# Nanobody substitutions against a PALP domain protein

A glutamate on a beta strand stood out in the binding site, its charge set among isoleucines and a leucine, with a helix alongside. The target was a tryptophan synthase beta chain-like PALP domain-containing protein from Bacteroidota, and the binder was a nanobody. All structures and outcomes were computed, and none was checked by experiment.

Target sequence: MSSLNSKSLKKGIICSSASNHAQGVAYACNKLNVKGIIYMPITTPLQKIDQVNYFGKKSIEIILTGNTYDGAQQAAMAHSIESNIEFINPFDDLKVIEGPATVGM

Starting nanobody: EVQLVESGGGLVQPGGSLRLSCAASGFTIRYYMMAWFRQAPGKEREGVSGITVLRNKPYYADSVKGRFTISSDNAKNTVYLQMNSLRPEDTAVYYCARRRGISVGFDWASGYDYWGKGTLVTVSS

Numbering ran sequentially along each chain, with no antibody scheme. Initially, the nanobody's CDR3 lay along the target strand, with Arg99 forming a salt bridge to that glutamate, Glu61, and Ile102 making a backbone hydrogen bond to target Ile62. CDR2 met the helix at target Leu46 and Asp50, while CDR1 covered target Ile42 and Leu64. Each mutant was made from and compared with the parent, the best design at that point.

## 1. Arg55Lys/Ile102Trp/Ser103His

With Arg55Lys/Ile102Trp/Ser103His, computed binding went down sharply. In the parent, Arg55 formed a salt bridge with target Asp50, Ile102 paired with the strand, and Ser103 rested against target Glu61. The mutant could not be placed reliably. Lysine's shorter reach or crowding by the new rings may have been responsible.

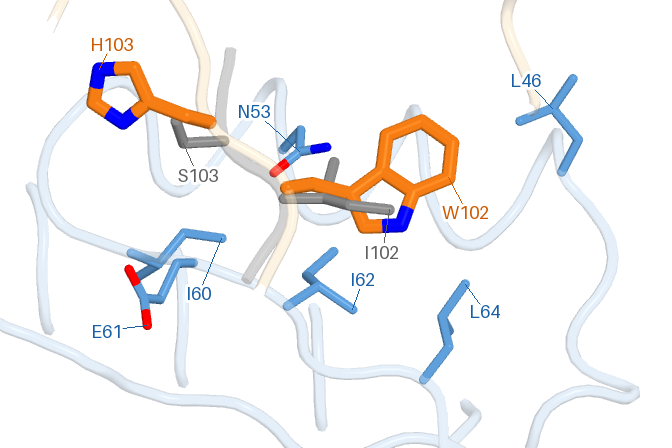
Ile102Trp/Ser103His overlaid on the parent's pose, with old side chains gray, new ones orange and target residues, including Glu61, Ile62 and Leu64, blue. These views use one predicted model apiece and draw its polar contacts as dashes; the text goes by what most predictions agree on, which may be fewer bonds.

## 2. Tyr31Val/Arg99Asn

Tyr31Val/Arg99Asn ranked far worse. Binder Tyr31 had covered target Ile42 and Leu64, and Arg99 had paired with target Glu61. No dependable binding mode emerged, perhaps because valine offered less hydrophobic surface and asparagine lacked arginine's length and charge.

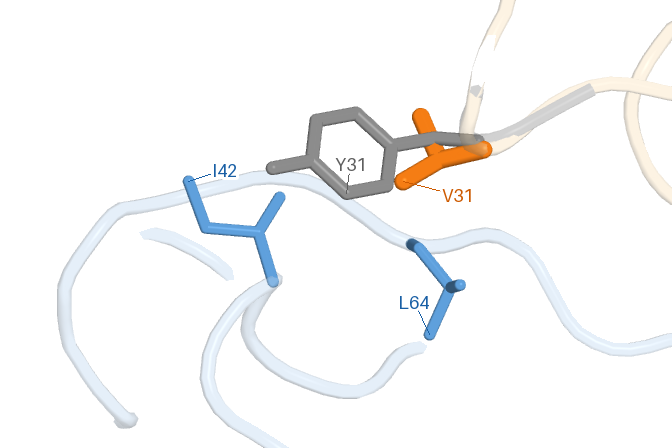
Tyr31Val superimposed on the parent's pose beside target Ile42 and Leu64.

## 3. Tyr31Leu/Leu54Trp/Arg55Ser

Predicted affinity decreased greatly for Tyr31Leu/Leu54Trp/Arg55Ser. The original residues had contacted the target's Ile42 and Leu64 patch, Leu46 and Asp50, respectively, whereas the mutant's placement was uncertain. Serine could not supply a salt bridge, though altered packing at either other position could also have mattered.

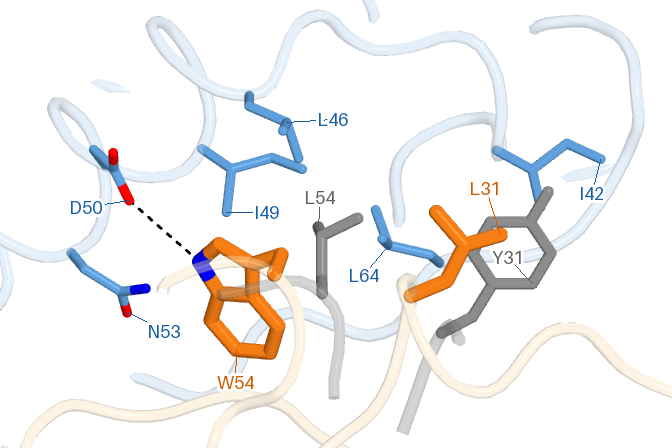
Leu54Trp and Tyr31Leu with target Ile42, Leu46, Asp50 and Leu64.

## 4. Leu54Asn/Val104Ile

The Leu54Asn/Val104Ile mutant ranked far below the parent. Binder Leu54 had leaned on target Leu46, and Val104 on target Asn53, Lys57 and Lys58. The new complex was too uncertain to interpret. A polar amide seemed a poor partner for leucine, but its effect could not be separated from that of Ile104.

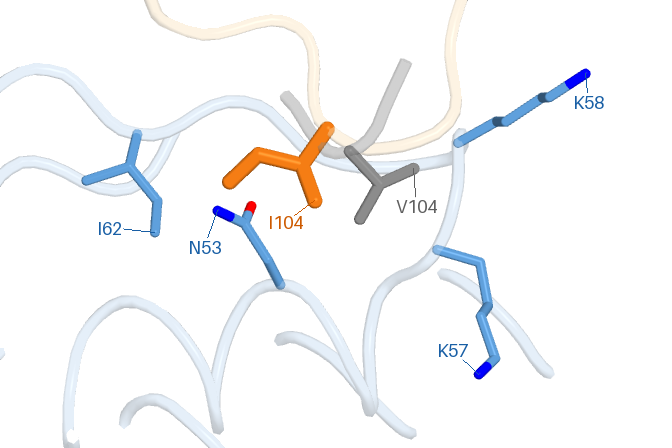
Val104Ile placed on the parent's pose near target Asn53, Lys57 and Lys58.

## 5. Arg99Lys/Ile102Lys

Arg99Lys/Ile102Lys sent computed binding steeply down. The parent's salt bridge to target Glu61 and backbone bond to Ile62 gave way to an ill-defined complex. Lys99 kept the charge without arginine's forked hydrogen-bonding group, and Lys102 may have brought a charge too near the strand's hydrophobic side chains.

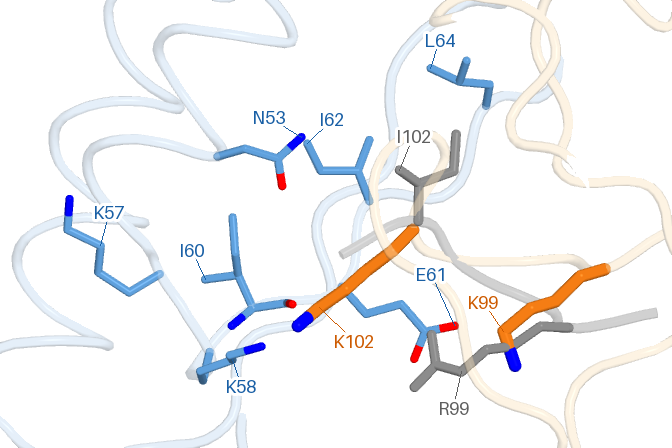
Ile102Lys and Arg99Lys with target Ile60, Glu61, Ile62 and Leu64.

## 6. Arg55Gln/Arg100Leu

A large decrease in predicted affinity followed Arg55Gln/Arg100Leu. Binder Arg55 had paired with target Asp50, while Arg100 had hydrogen-bonded to target Tyr39 and lain against Ile63 and His79. The mutant found no convincing position, plausibly because neutral replacements could not reproduce those polar interactions.

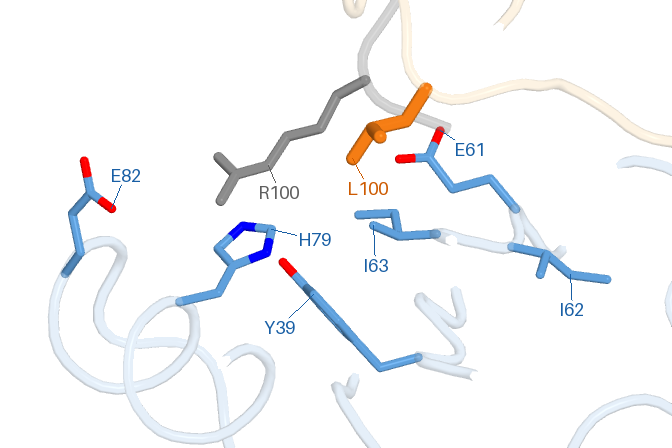
Arg100Leu overlaid on the parent's pose among target Tyr39, Ile63 and His79.

## 7. Leu54Tyr/Arg100Tyr/Gly101Lys

Leu54Tyr/Arg100Tyr/Gly101Lys ranked much worse, leaving the starting design as the parent. Binder Leu54 had met target Leu46, Arg100 had reached target Tyr39, and Gly101 had only grazed the strand from Glu61 to Ile63. No trustworthy new contacts were available. A long side chain in place of glycine may have hindered the loop's approach, although neither tyrosine could be excluded as a cause.

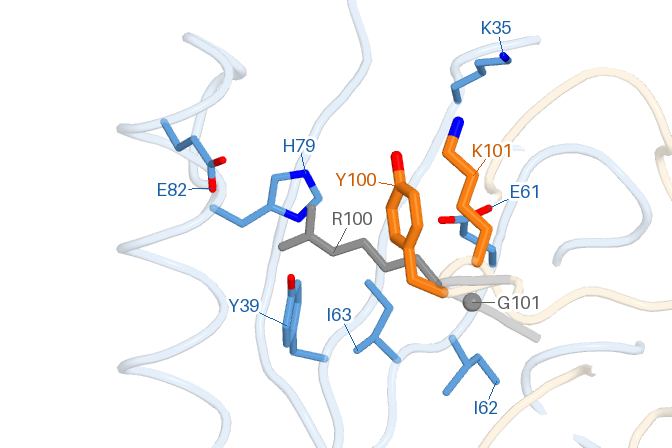
Arg100Tyr and Gly101Lys set on the parent's pose with target Tyr39, Glu61, Ile63 and His79.

## 8. Thr52Val/Leu54Ile/Ser103Gln

With Thr52Val/Leu54Ile/Ser103Gln, computed binding went up, and this mutant became the parent. Binder position 52 made no consistent target contact before or after, and Ile54 preserved the hydrophobic contact with target Leu46. Where Ser103 had rested on target Glu61, the longer Gln103 hydrogen-bonded to the backbone of target Lys58. That bond offered one explanation, but the gain belonged to the three substitutions together.

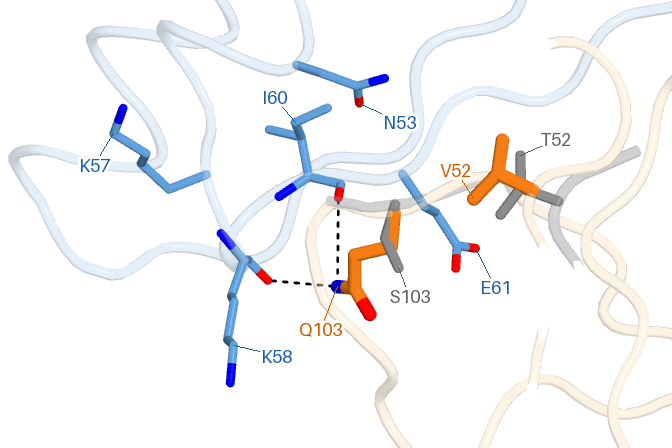
Ser103Gln and Thr52Val with target Asn53, Lys58 and Glu61.

## 9. Arg99Glu/Val104Ile

Predicted affinity fell steeply with Arg99Glu/Val104Ile. The parent's Arg99 had bridged to target Glu61, and Val104 had touched target Asn53 and Lys57. The mutant's orientation was unresolved. Repulsion between the glutamates was a likely cause, although Ile104 had now appeared in two heavy losses.

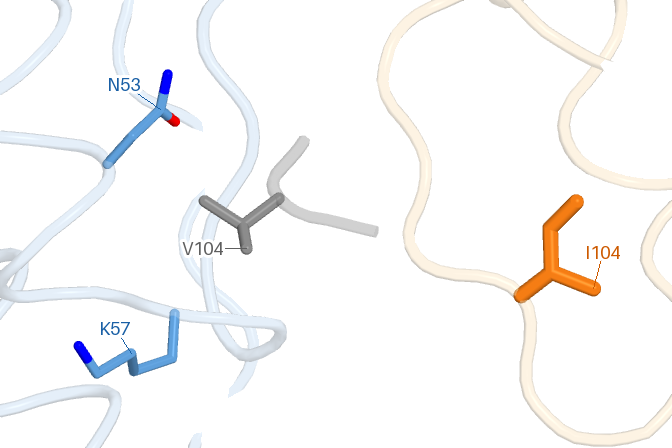
Val104Ile superimposed on the parent's pose beside target Asn53 and Lys57.

## 10. Arg100Tyr/Gly105Tyr

Arg100Tyr/Gly105Tyr ranked better and was carried forward. Binder position 100 exchanged its contacts with target Tyr39 and Ile63 for packing and a hydrogen bond with Glu61. Gly105 had merely brushed target Lys58, whereas Tyr105 spread across target Asn53, Tyr54, Lys57 and Lys58. Binder Val104 lost its contact with Lys57.

An aromatic ring can lie well against another ring and the hydrocarbon stems of lysines, so the added surface probably helped. The result also suggested that Arg100Tyr alone did not explain mutant 7.

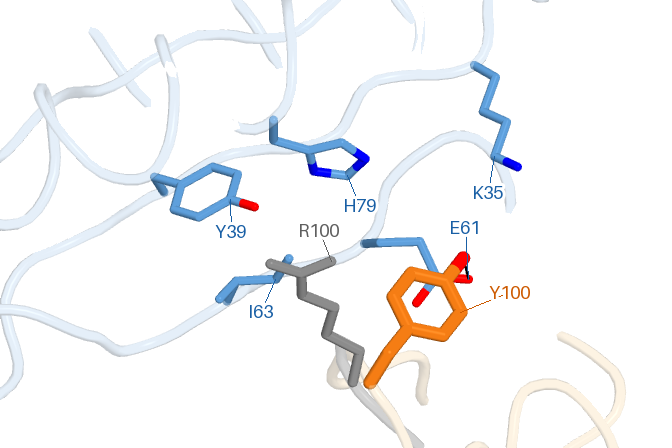
Arg100Tyr with target Tyr39, Glu61, Ile63 and His79.

## 11. Arg99Gly/Tyr100Leu/Ile102Asn

Computed binding dropped far below the parent's for Arg99Gly/Tyr100Leu/Ile102Asn. Binder Arg99 and Tyr100 had both engaged target Glu61, and Ile102 had combined its backbone bond with packing against target Leu64. The mutant had no well-defined pose. Neither glycine nor leucine offered a polar side chain to the glutamate, and asparagine presumably suited Leu64 poorly.

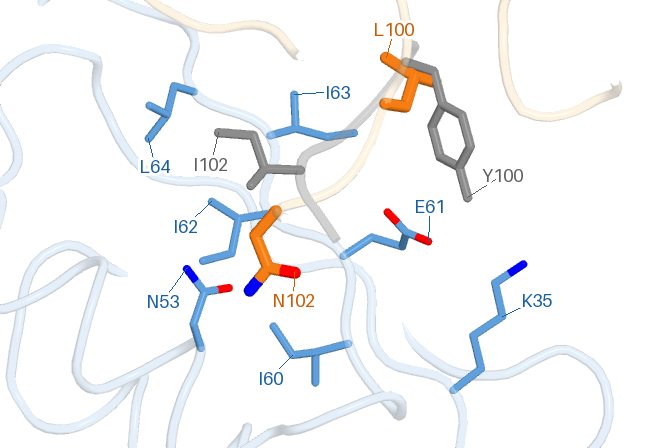
Ile102Asn and Tyr100Leu overlaid on the parent's pose along target Ile60 to Leu64.

## 12. Val104Tyr/Phe106Gly

Val104Tyr/Phe106Gly increased predicted affinity and became the parent. Val104 had simply rested against target Asn53. Tyr104 lay against both Asp50 and Asn53, hydrogen-bonded to Asp50 and made a backbone hydrogen bond with Asn53. Gly106 gave up most of the phenylalanine's contact with target Lys58, while binder Gln103 gained a hydrogen bond to target Glu61. Tyrosine's reach and hydroxyl seemed suited to this polar helix face, though glycine may also have let the loop settle.

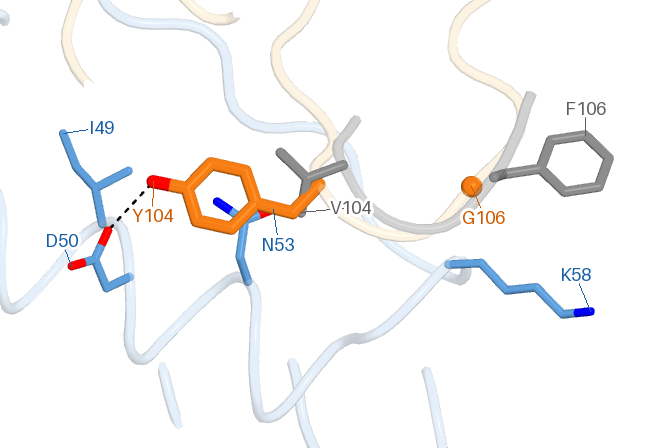
Val104Tyr and Phe106Gly with target Ile49, Asp50, Asn53 and Lys58.

## 13. Tyr100Arg/Gln103Ser

Tyr100Arg/Gln103Ser left computed binding about level, and the parent was retained. Binder position 100 moved from target Glu61 to Ile63 and His79, and Ser103 only skimmed the surface where glutamine had bonded to Glu61. Binder Tyr105 traded target Tyr54 for Lys58, and Arg55 lost its packing against target Leu46. These shifts may have offset one another, and the glutamine's hydrogen bond appeared dispensable.

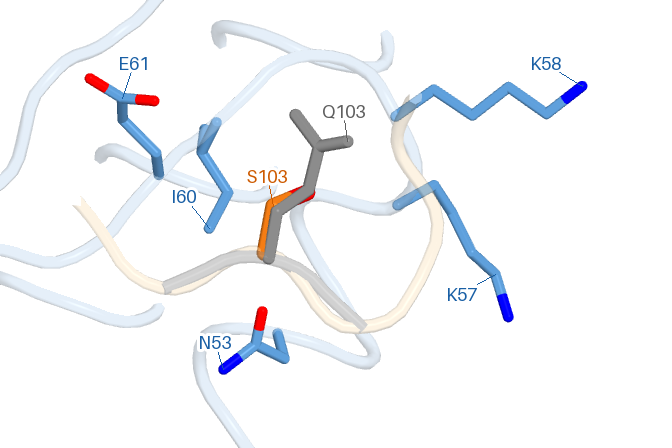
Gln103Ser with target Asn53, Lys57, Ile60 and Glu61.

## 14. Arg55Leu/Arg99Tyr/Gln103Ile

The ranking was far worse for Arg55Leu/Arg99Tyr/Gln103Ile. The parent's arginines had formed salt bridges with target Asp50 and Glu61, and Gln103 had also bonded to Glu61. No reliable complex was predicted, probably because both acids had lost their charged partners.

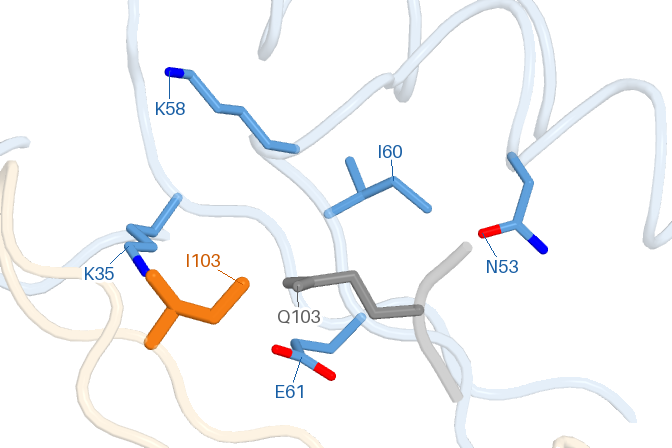
Gln103Ile placed on the parent's pose near target Lys58, Ile60 and Glu61.

## 15. Gly101Arg/Tyr105Val

Gly101Arg/Tyr105Val greatly decreased predicted affinity. Binder Gly101 had lightly touched the strand, and Tyr105 had covered target Asn53, Tyr54 and Lys57. The mutant's position remained in doubt. Arginine may have crowded the strand, valine may have been too small to replace the ring, or both.

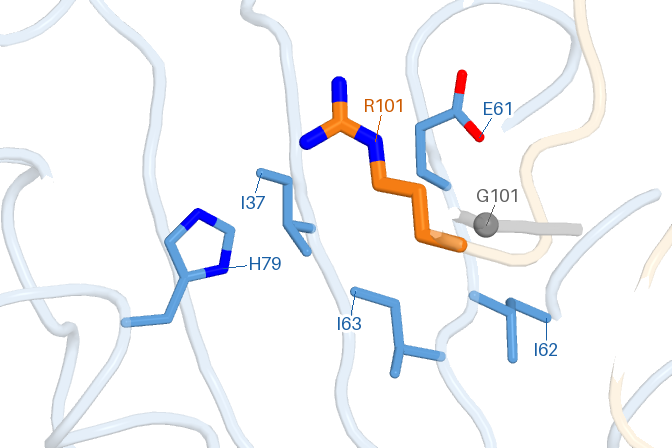
Gly101Arg superimposed on the parent's pose with target Glu61, Ile62 and Ile63.

## 16. Tyr100Arg/Ala109Ser

Tyr100Arg/Ala109Ser ranked about the same and was not adopted. In place of tyrosine's packing against target Glu61, Arg100 contacted target Ile63 and His79 and formed a salt bridge with Glu82. Binder Gln103 lost its hold on Glu61, and position 109 had no persistent contact either way. The new salt bridge thus brought no net gain, possibly because of what was given up at Glu61.

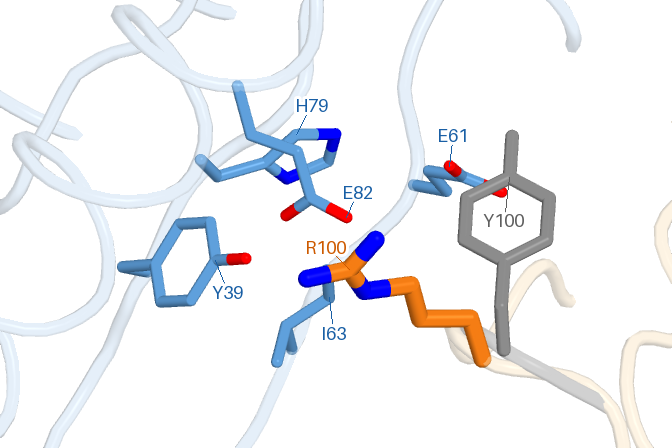
Tyr100Arg with target Glu61, Ile63, His79 and Glu82.

## The final design

Mutant 12 was the best overall. It carried Thr52Val/Leu54Ile/Arg100Tyr/Ser103Gln/Val104Tyr/Gly105Tyr/Phe106Gly, ranked far better than the start and had a confidently predicted interface.

Final nanobody: EVQLVESGGGLVQPGGSLRLSCAASGFTIRYYMMAWFRQAPGKEREGVSGIVVIRNKPYYADSVKGRFTISSDNAKNTVYLQMNSLRPEDTAVYYCARRYGIQYYGDWASGYDYWGKGTLVTVSS

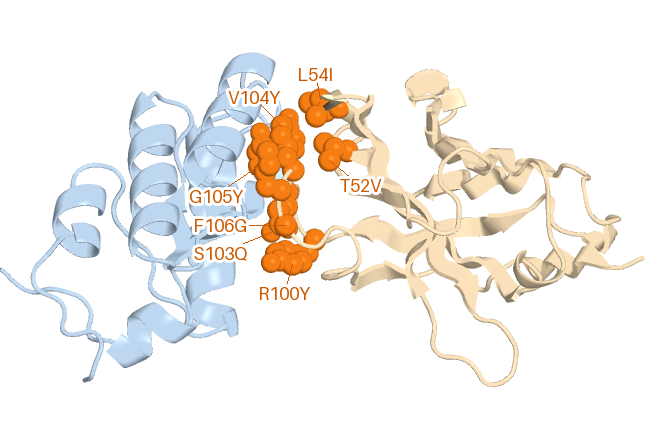
The whole final complex, with the target pale blue, the binder pale orange and side chains that differ from the start as orange spheres.

## What the predictions favored

The predictions favored arginines at binder positions 55 and 99, facing target Asp50 and Glu61. Every mutant that replaced either, even with lysine, ranked far worse, although no substitution was tested alone and all such assignments remained inferences. Hydrophobic contacts came from binder Tyr31 over target Ile42 and Leu64, and from leucine or isoleucine at binder position 54 against target Leu46. Along the strand, the favored binder kept a small Gly101 and an aliphatic Ile102, whose backbone paired with target Ile62.

Gains in computed binding accompanied tyrosines at binder positions 104 and 105, the first bonding to target Asp50 and Asn53 and the second covering Asn53, Tyr54 and Lys57. Binder position 100 accepted arginine or tyrosine, and 103 accepted serine or glutamine.

The binder changes to avoid, each seen only in large predicted losses, were replacement of Arg55 or Arg99, long basic side chains at 101, polar or aromatic residues at 54 or 102, histidine at 103, isoleucine at 104, and aliphatic replacements at 31, 100, 103 or 105.